Q: The target is a GFA family protein from Burkholderiales: MTATLAGQCFCGACHYTVEAPAEGVVHCHCTMCRRLQGAGYATWVSVPAAAFSLSARDEDVRRFAVSERTTRTFCARCGTVLHHVTRGYEGTIGLLAGTLREAPPLRPSGHYFCSDRAAWTVLPDDGLPLYGGESGFEPITR

The starting design is a 64-residue minibinder: MSEADMEVIRVILLDAMIERMRDENGDDEELERLLEEFEKKGLDPEEMVELMKRMRRLRKRRRS

Predicted structure:
């Protein structure tokens, strides 16, 4: 057992633990992520569903269909997004890094959808691969 | 692109790609048919890039 992650919504009504290390961490600059989060970009963390546990009262959890395939689970009291699950890939949970307690030292592997980057954001000189172009996934240079 | 990146993309970023394709192509019946077919097989990020390229080629032919 090498890592445990834990997180919560803003108000604390919903909290979670993960009994596994993160499988992947990326930054997404797409307009969808920016609008869904109200942020310049989102940092996503994928974890195995089998290691993920959500603790919340039933009435404090709500779900929203982002698309035909992806469901967003959020706190009904404060609105904080907790996770995404996508049909066909239910074995993996998508978490937002900002909900993690203690800001663990995650290691992102790249910036995606850089062509959608908000004009007010600055890409850090972090050495990470950049992806953009028309698809959002094409390798690009700084 | 690493295997770990593909996992995140499958769960989180494919919706962004799909919405971009819909913005570019509108209510294109061929796009929707292909997206449905890919969903049944499991969405692979590399296949989604190829779909994007295919739809761009179709738009160019329709405009010319």

Where do they meet?

A: Binder helix 1 lies across target strands bearing Val26, Trp44 and Thr92, and reaches loops bearing Arg69, Tyr89, Tyr112 and Phe113. Binder helix 3 meets the target's loop from Glu134 to Glu138. Every structure and outcome here is a computed prediction, with no binding measured. Each step mutates the baseline, the best design so far.

Q: The first step is Ala4His, Asp5Asn, Ala16Gly and Ile18Arg, all in helix 1. Does affinity rise or fall?

A: It is predicted to fall, and the variant cannot be placed reliably. Binder Asp5 had hydrogen-bonded to target Ser109 and Tyr112, and Ala16 had rested on target Cys30 and Phe113. Glycine removes that side chain and tends to destabilize helices, but no single mutation can be blamed.

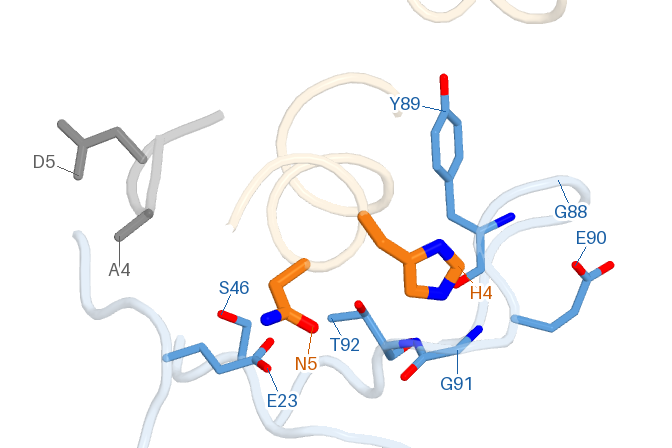
Asp5Asn and Ala4His, laid onto the baseline pose near target Glu23, Ser46 and Tyr89, with old side chains gray, new ones orange and target residues blue. Here and below, any dashes link polar atoms that lie close in one sampled model; a bond that most other predictions lack is treated as absent in the text.

Q: True or false: with Arg10Lys and Leu13Val, the variant binds about as well as the baseline.

A: True, as modelled. Lysine lies against target Tyr89 as arginine did. Binder Val13 keeps target Cys28 and Phe137 while trading Tyr112 for Phe113, so a smaller hydrophobic residue seems tolerable here.

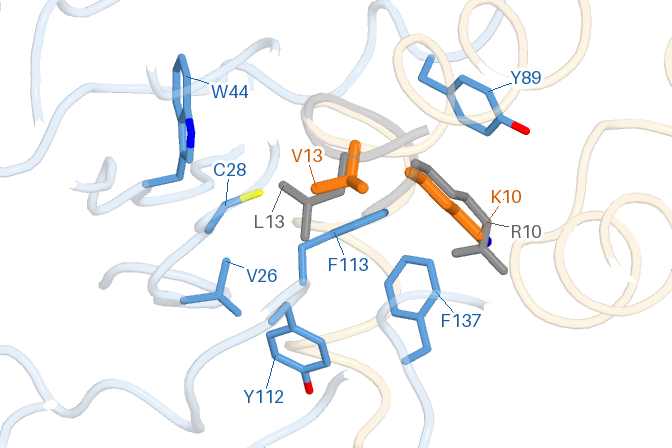
Leu13Val and Arg10Lys with target Cys28, Tyr89, Phe113 and Phe137.

Q: Is Ile18Tyr with Arg20Ala neutral?

A: Yes, predicted binding is about level, though the pose shifts. Binder Arg20 gives up its salt bridge to target Asp116 and its contacts with Phe113 and Glu134, and the alanine meets target Met32. Binder Tyr18 finds no lasting partner. New hydrophobic contacts, such as binder Leu13 with target Trp44, may offset the losses.

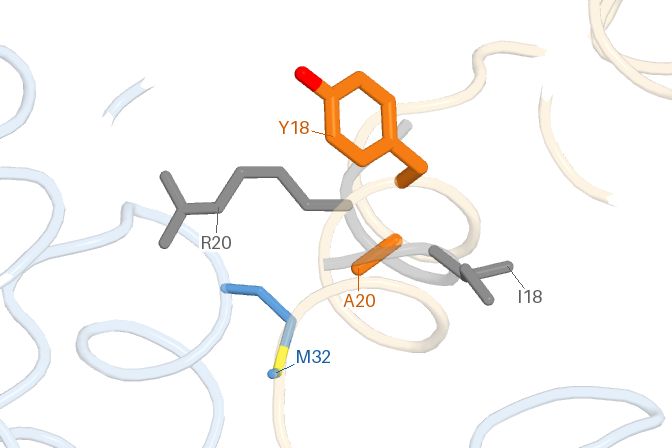
Arg20Ala and Ile18Tyr with target Met32, the old binder laid onto the new pose.

Q: Do Leu43Lys and Asp44Glu, in a binder loop, gain or lose affinity?

A: Neither, in the prediction. Binder position 43 loses its backbone hydrogen bond to target Tyr89, and position 44 loses a faint contact with the same residue. This loop apparently contributes little.

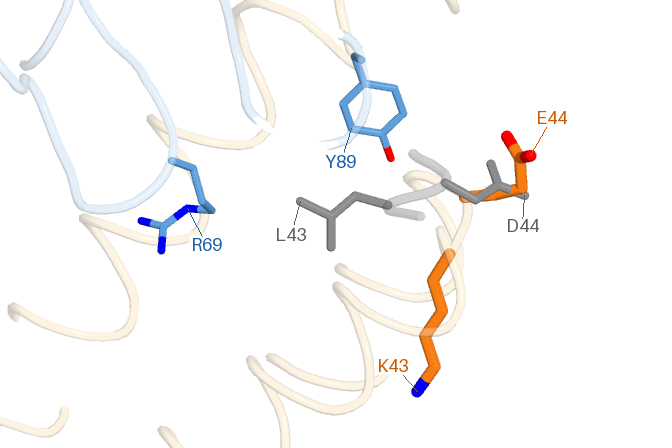
Leu43Lys and Asp44Glu with target Arg69 and Tyr89.

Q: Suppose I claim that Ile12Arg, Arg20His, Glu24Met and Leu43Ile leave binding about unchanged.

A: False; predicted binding is worse, with no trustworthy placement. Binder Ile12 had sat against target Trp44 and Gly94, where a long, charged arginine would probably fit poorly. Binder Arg20's salt bridge also goes, although that was tolerated earlier. Arg12 is thus a suspect, without proof.

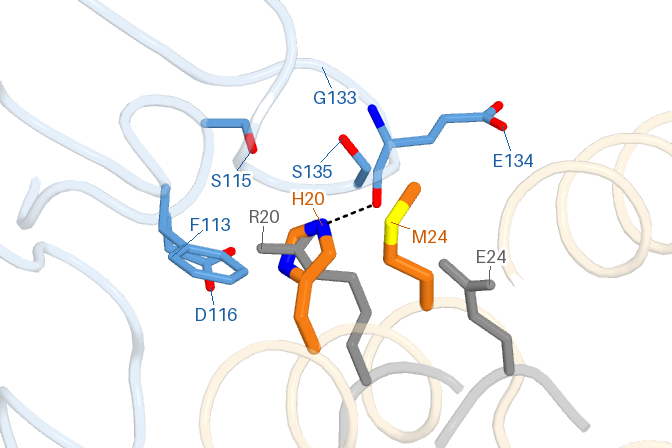
Arg20His and Glu24Met with target Phe113, Asp116 and Glu134.

Q: Is the pair Ala4Val and Val49Phe neutral?

A: Yes, the computed result is about the same. Binder Val4 makes fuller contact with target Glu23. In helix 3, Phe49 meets target Ser135 and Glu138, where valine touched Phe137. The added bulk lands on polar residues, which may explain the lack of gain.

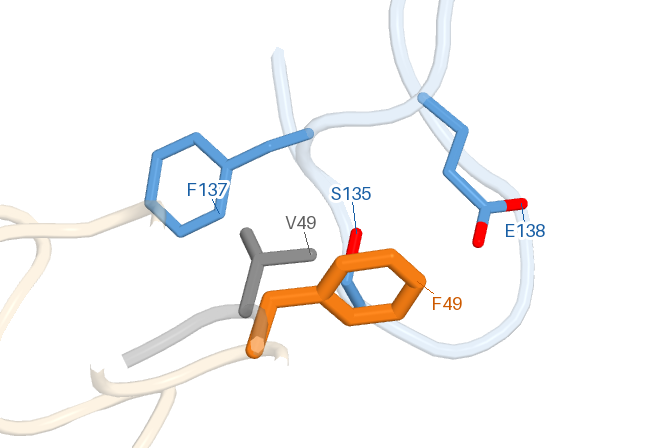
Val49Phe with target Ser135, Phe137 and Glu138.

Q: Which way does affinity go with Asp5Tyr, Arg10Met, Glu39Ala and Arg56Tyr?

A: Down, by prediction, and the binder's position becomes uncertain. Binder Asp5 had hydrogen-bonded to target Ser109 and Tyr112, Glu39 had paired with target Arg87, and Arg56 with target Glu134 and Glu138. Removing these charged partners together is a plausible cause.

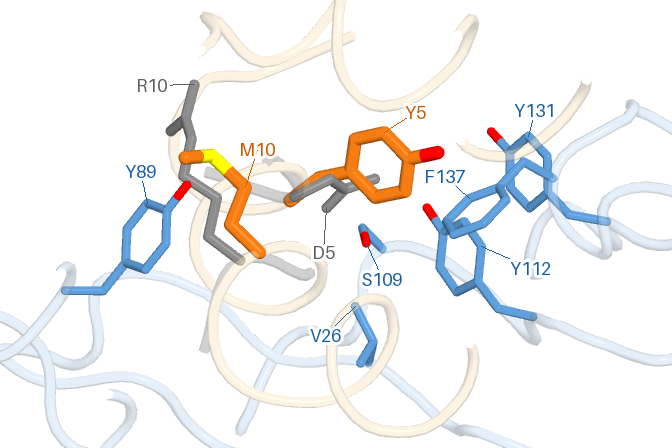
Asp5Tyr and Arg10Met with target Tyr89, Ser109 and Tyr112.

Q: True or false: Val8Tyr, Asp15Glu, Ile18Tyr and Gly42Ile together match the baseline.

A: False; the variant is expected to bind worse, and no dependable complex emerges. Binder Val8 had nestled against target Gly24 and Val26, where tyrosine may be too large. Binder Asp15 had bonded to target Ser67, Thr70 and Arg69; glutamate keeps the charge but may overreach. These effects cannot be separated.

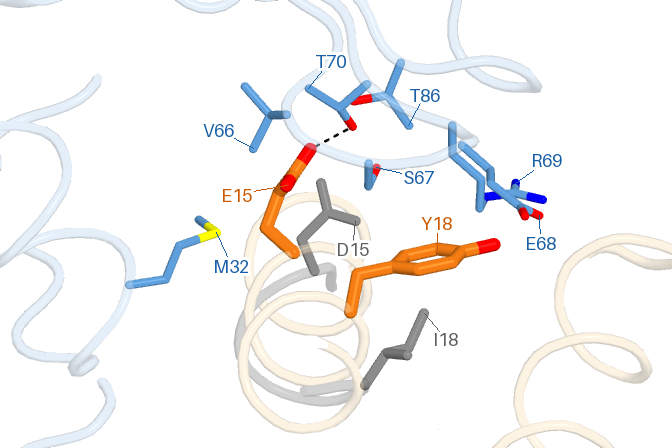
Asp15Glu and Ile18Tyr with target Ser67, Arg69 and Thr70.

Q: Are Ile12Val and Leu43Ser together neutral?

A: No, they are predicted to be beneficial, and both enter the baseline. Binder Val12 keeps target Trp44 and Gly94, and its backbone gains a hydrogen bond to target His84, while Ser43 loses the bond to target Tyr89. The shorter valine may let helix 1 settle closer, though the serine could also contribute.

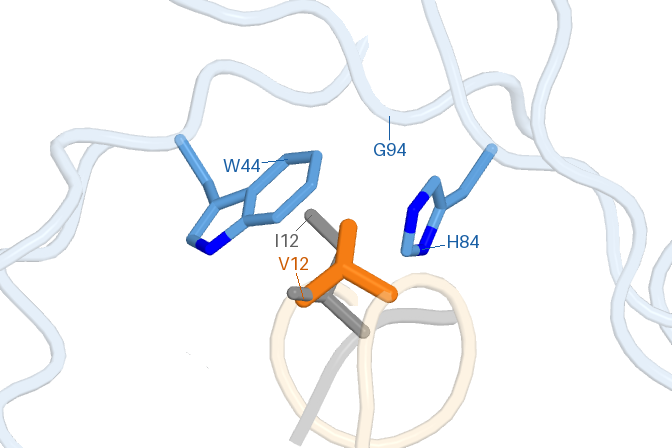
Ile12Val with target Trp44, His84 and Gly94.

Q: On that baseline, do Val11Tyr and Phe38Tyr gain or lose affinity?

A: They lose it, as modelled. Binder Tyr11 keeps valine's backbone bond to target Thr86 and its contact with Thr92, while Tyr38 in helix 2 newly grazes target Arg69. These contacts do not explain the decline.

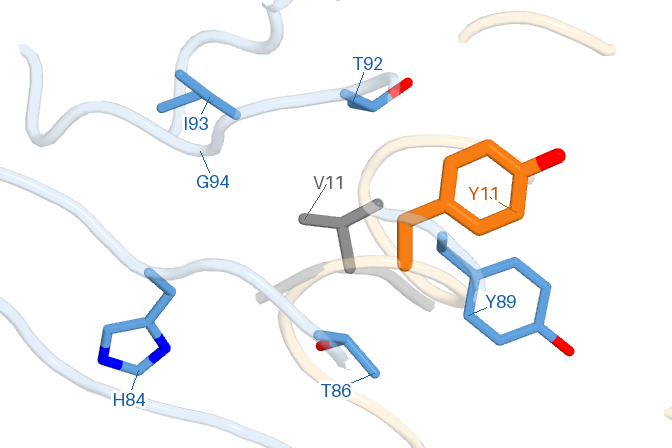
Val11Tyr with target Thr86, Tyr89 and Thr92.

Q: Met6Phe, Ile9Val, Asp15Asn and Lys41Tyr bind about like the baseline: true or false?

A: False; predicted binding is far worse, without a credible pose. Binder Met6 and Lys41 had no regular target partners. Valine shortens the side chain that reached target Tyr112 and Phe137, and asparagine cannot form Asp15's salt bridge to target Arg69. Either loss could matter.

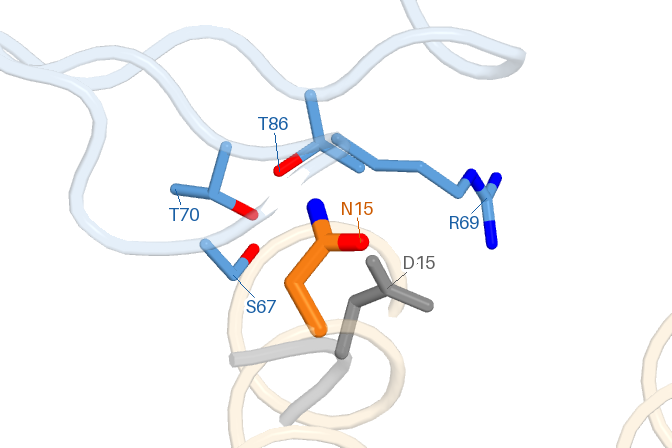
Asp15Asn, laid onto the baseline pose, with target Ser67, Arg69 and Thr70.

Q: Is the combination of Val12Ile, Leu13Val, Ala16Leu and Arg56Ala neutral?

A: No, it is detrimental in the prediction. Binder Ile12 lacks the backbone bond to target His84, Val13 loses target Cys30 and Cys33, and Ala56 loses a hydrogen bond to target Glu134's backbone. Binder Leu16 extends beyond target Met32 to Leu36 and Val66, but the variant still falls behind. This fits a preference for valine at position 12 without isolating it.

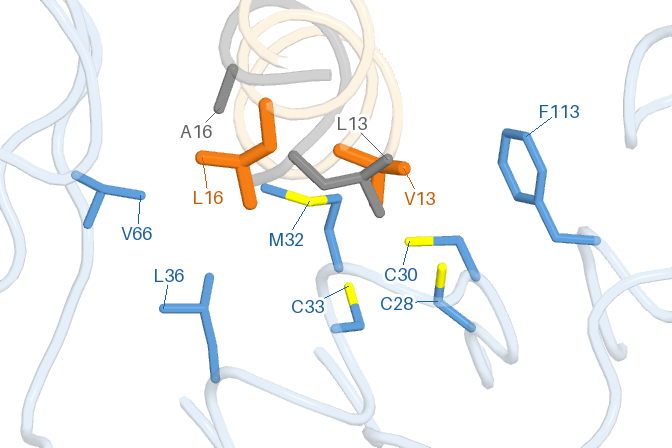
Leu13Val and Ala16Leu with target Cys28, Met32, Leu36 and Phe113.

Q: Do Val8Ile and Met52Leu raise or lower affinity?

A: They are predicted to lower it. Binder Ile8 trades target Gly24 for Val45 while keeping Val26, Trp44 and Ser46. Binder Leu52 loses target Phe137 and only brushes Ser135. Crowding at position 8 or leucine's shorter reach could be responsible.

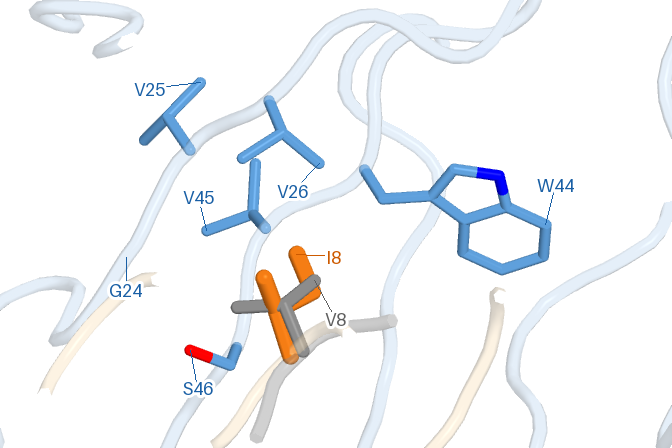
Val8Ile with target Gly24, Val26, Trp44 and Ser46.

Q: True or false: Met1Glu with Glu39Lys makes little difference.

A: False; modelled binding is worse, and the docking is unreliable. Binder Met1 had covered target Tyr112 and Phe137, an aromatic surface ill suited to glutamate. Binder Glu39 had a salt bridge to target Arg69 in this baseline, and lysine could turn that attraction into repulsion.

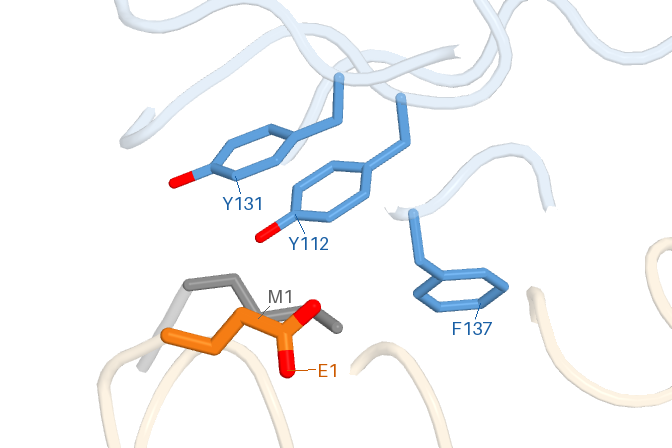
Met1Glu with target Tyr112, Tyr131 and Phe137.

Q: Is Arg10Asp with Arg57Trp neutral?

A: No, the pair is predicted to be harmful, leaving the pose unresolved. Binder Arg10 had lain against target Tyr89 and hydrogen-bonded to it, and short, charged aspartate probably covers that ring poorly. Tryptophan also removes binder Arg57's salt bridge to target Glu134.

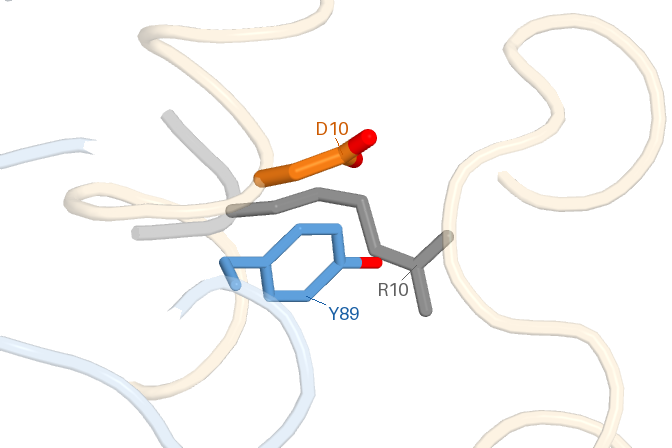
Arg10Asp with target Tyr89.

Q: Do Ser2Thr, Ile9Leu, Arg10Ile and Val11Ile gain or lose affinity?

A: They give a large predicted gain, and all enter the baseline. Binder Leu9 keeps target Tyr112 and Phe137 and adds Val26 and Cys28. Binder Ile10 stays against target Tyr89 without arginine's hydrogen bond, and Ile11 joins it there while keeping target Thr86 and Thr92. Binder Thr2 stays clear of the target. Fuller hydrophobic packing is the likely reason, though the credit cannot be divided.

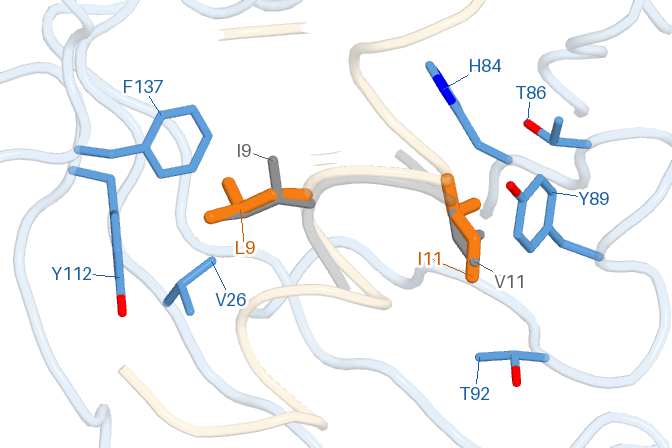
Val11Ile and Ile9Leu with target Val26, Tyr89, Tyr112 and Phe137.

Q: Which design is best overall?

A: The one carrying Ser2Thr, Ile9Leu, Arg10Ile, Val11Ile, Ile12Val and Leu43Ser. It is predicted to bind far better than the start, with a confidently modelled interface.

Its sequence is: MTEADMEVLIIVLLDAMIERMRDENGDDEELERLLEEFEKKGSDPEEMVELMKRMRRLRKRRRS

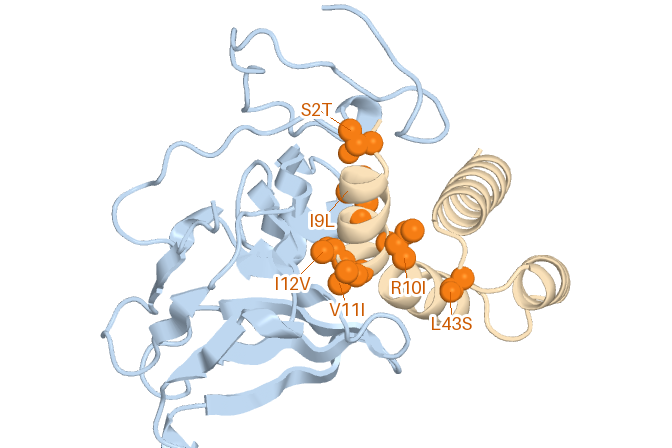
The final complex, with the target pale blue, the binder pale orange and side chains that differ from the start as orange spheres.

Q: What does this target want from a binder?

A: The predictions favor closely fitted aliphatic side chains along helix 1. Binder Val8 and Val12 suit the strands around target Val26 and Trp44. Binder Leu9 spans target Val26, Cys28, Tyr112 and Phe137, Ile10 and Ile11 share target Tyr89, and Leu13 reaches target Cys28, Cys30 and Phe113.

Around this core, they favor keeping binder Asp5 for target Ser109 and Tyr112, and Asp15 for target Ser67 and Arg69. Binder Met1 and Met52 supply flexible hydrophobic cover for target Phe137, while Arg56 and Arg57 face the acidic target residues Asp116 and Glu134. Binder positions 18, 20, 43 and 44 look more forgiving.

Variants with larger residues at binder positions 8 or 12, tyrosine at 11, acid at 1 or 10, or replacements for either helix 1 aspartate at 5 or 15 were all predicted to bind worse. Those mutations always came with others, so they are reasons for caution rather than firm rules.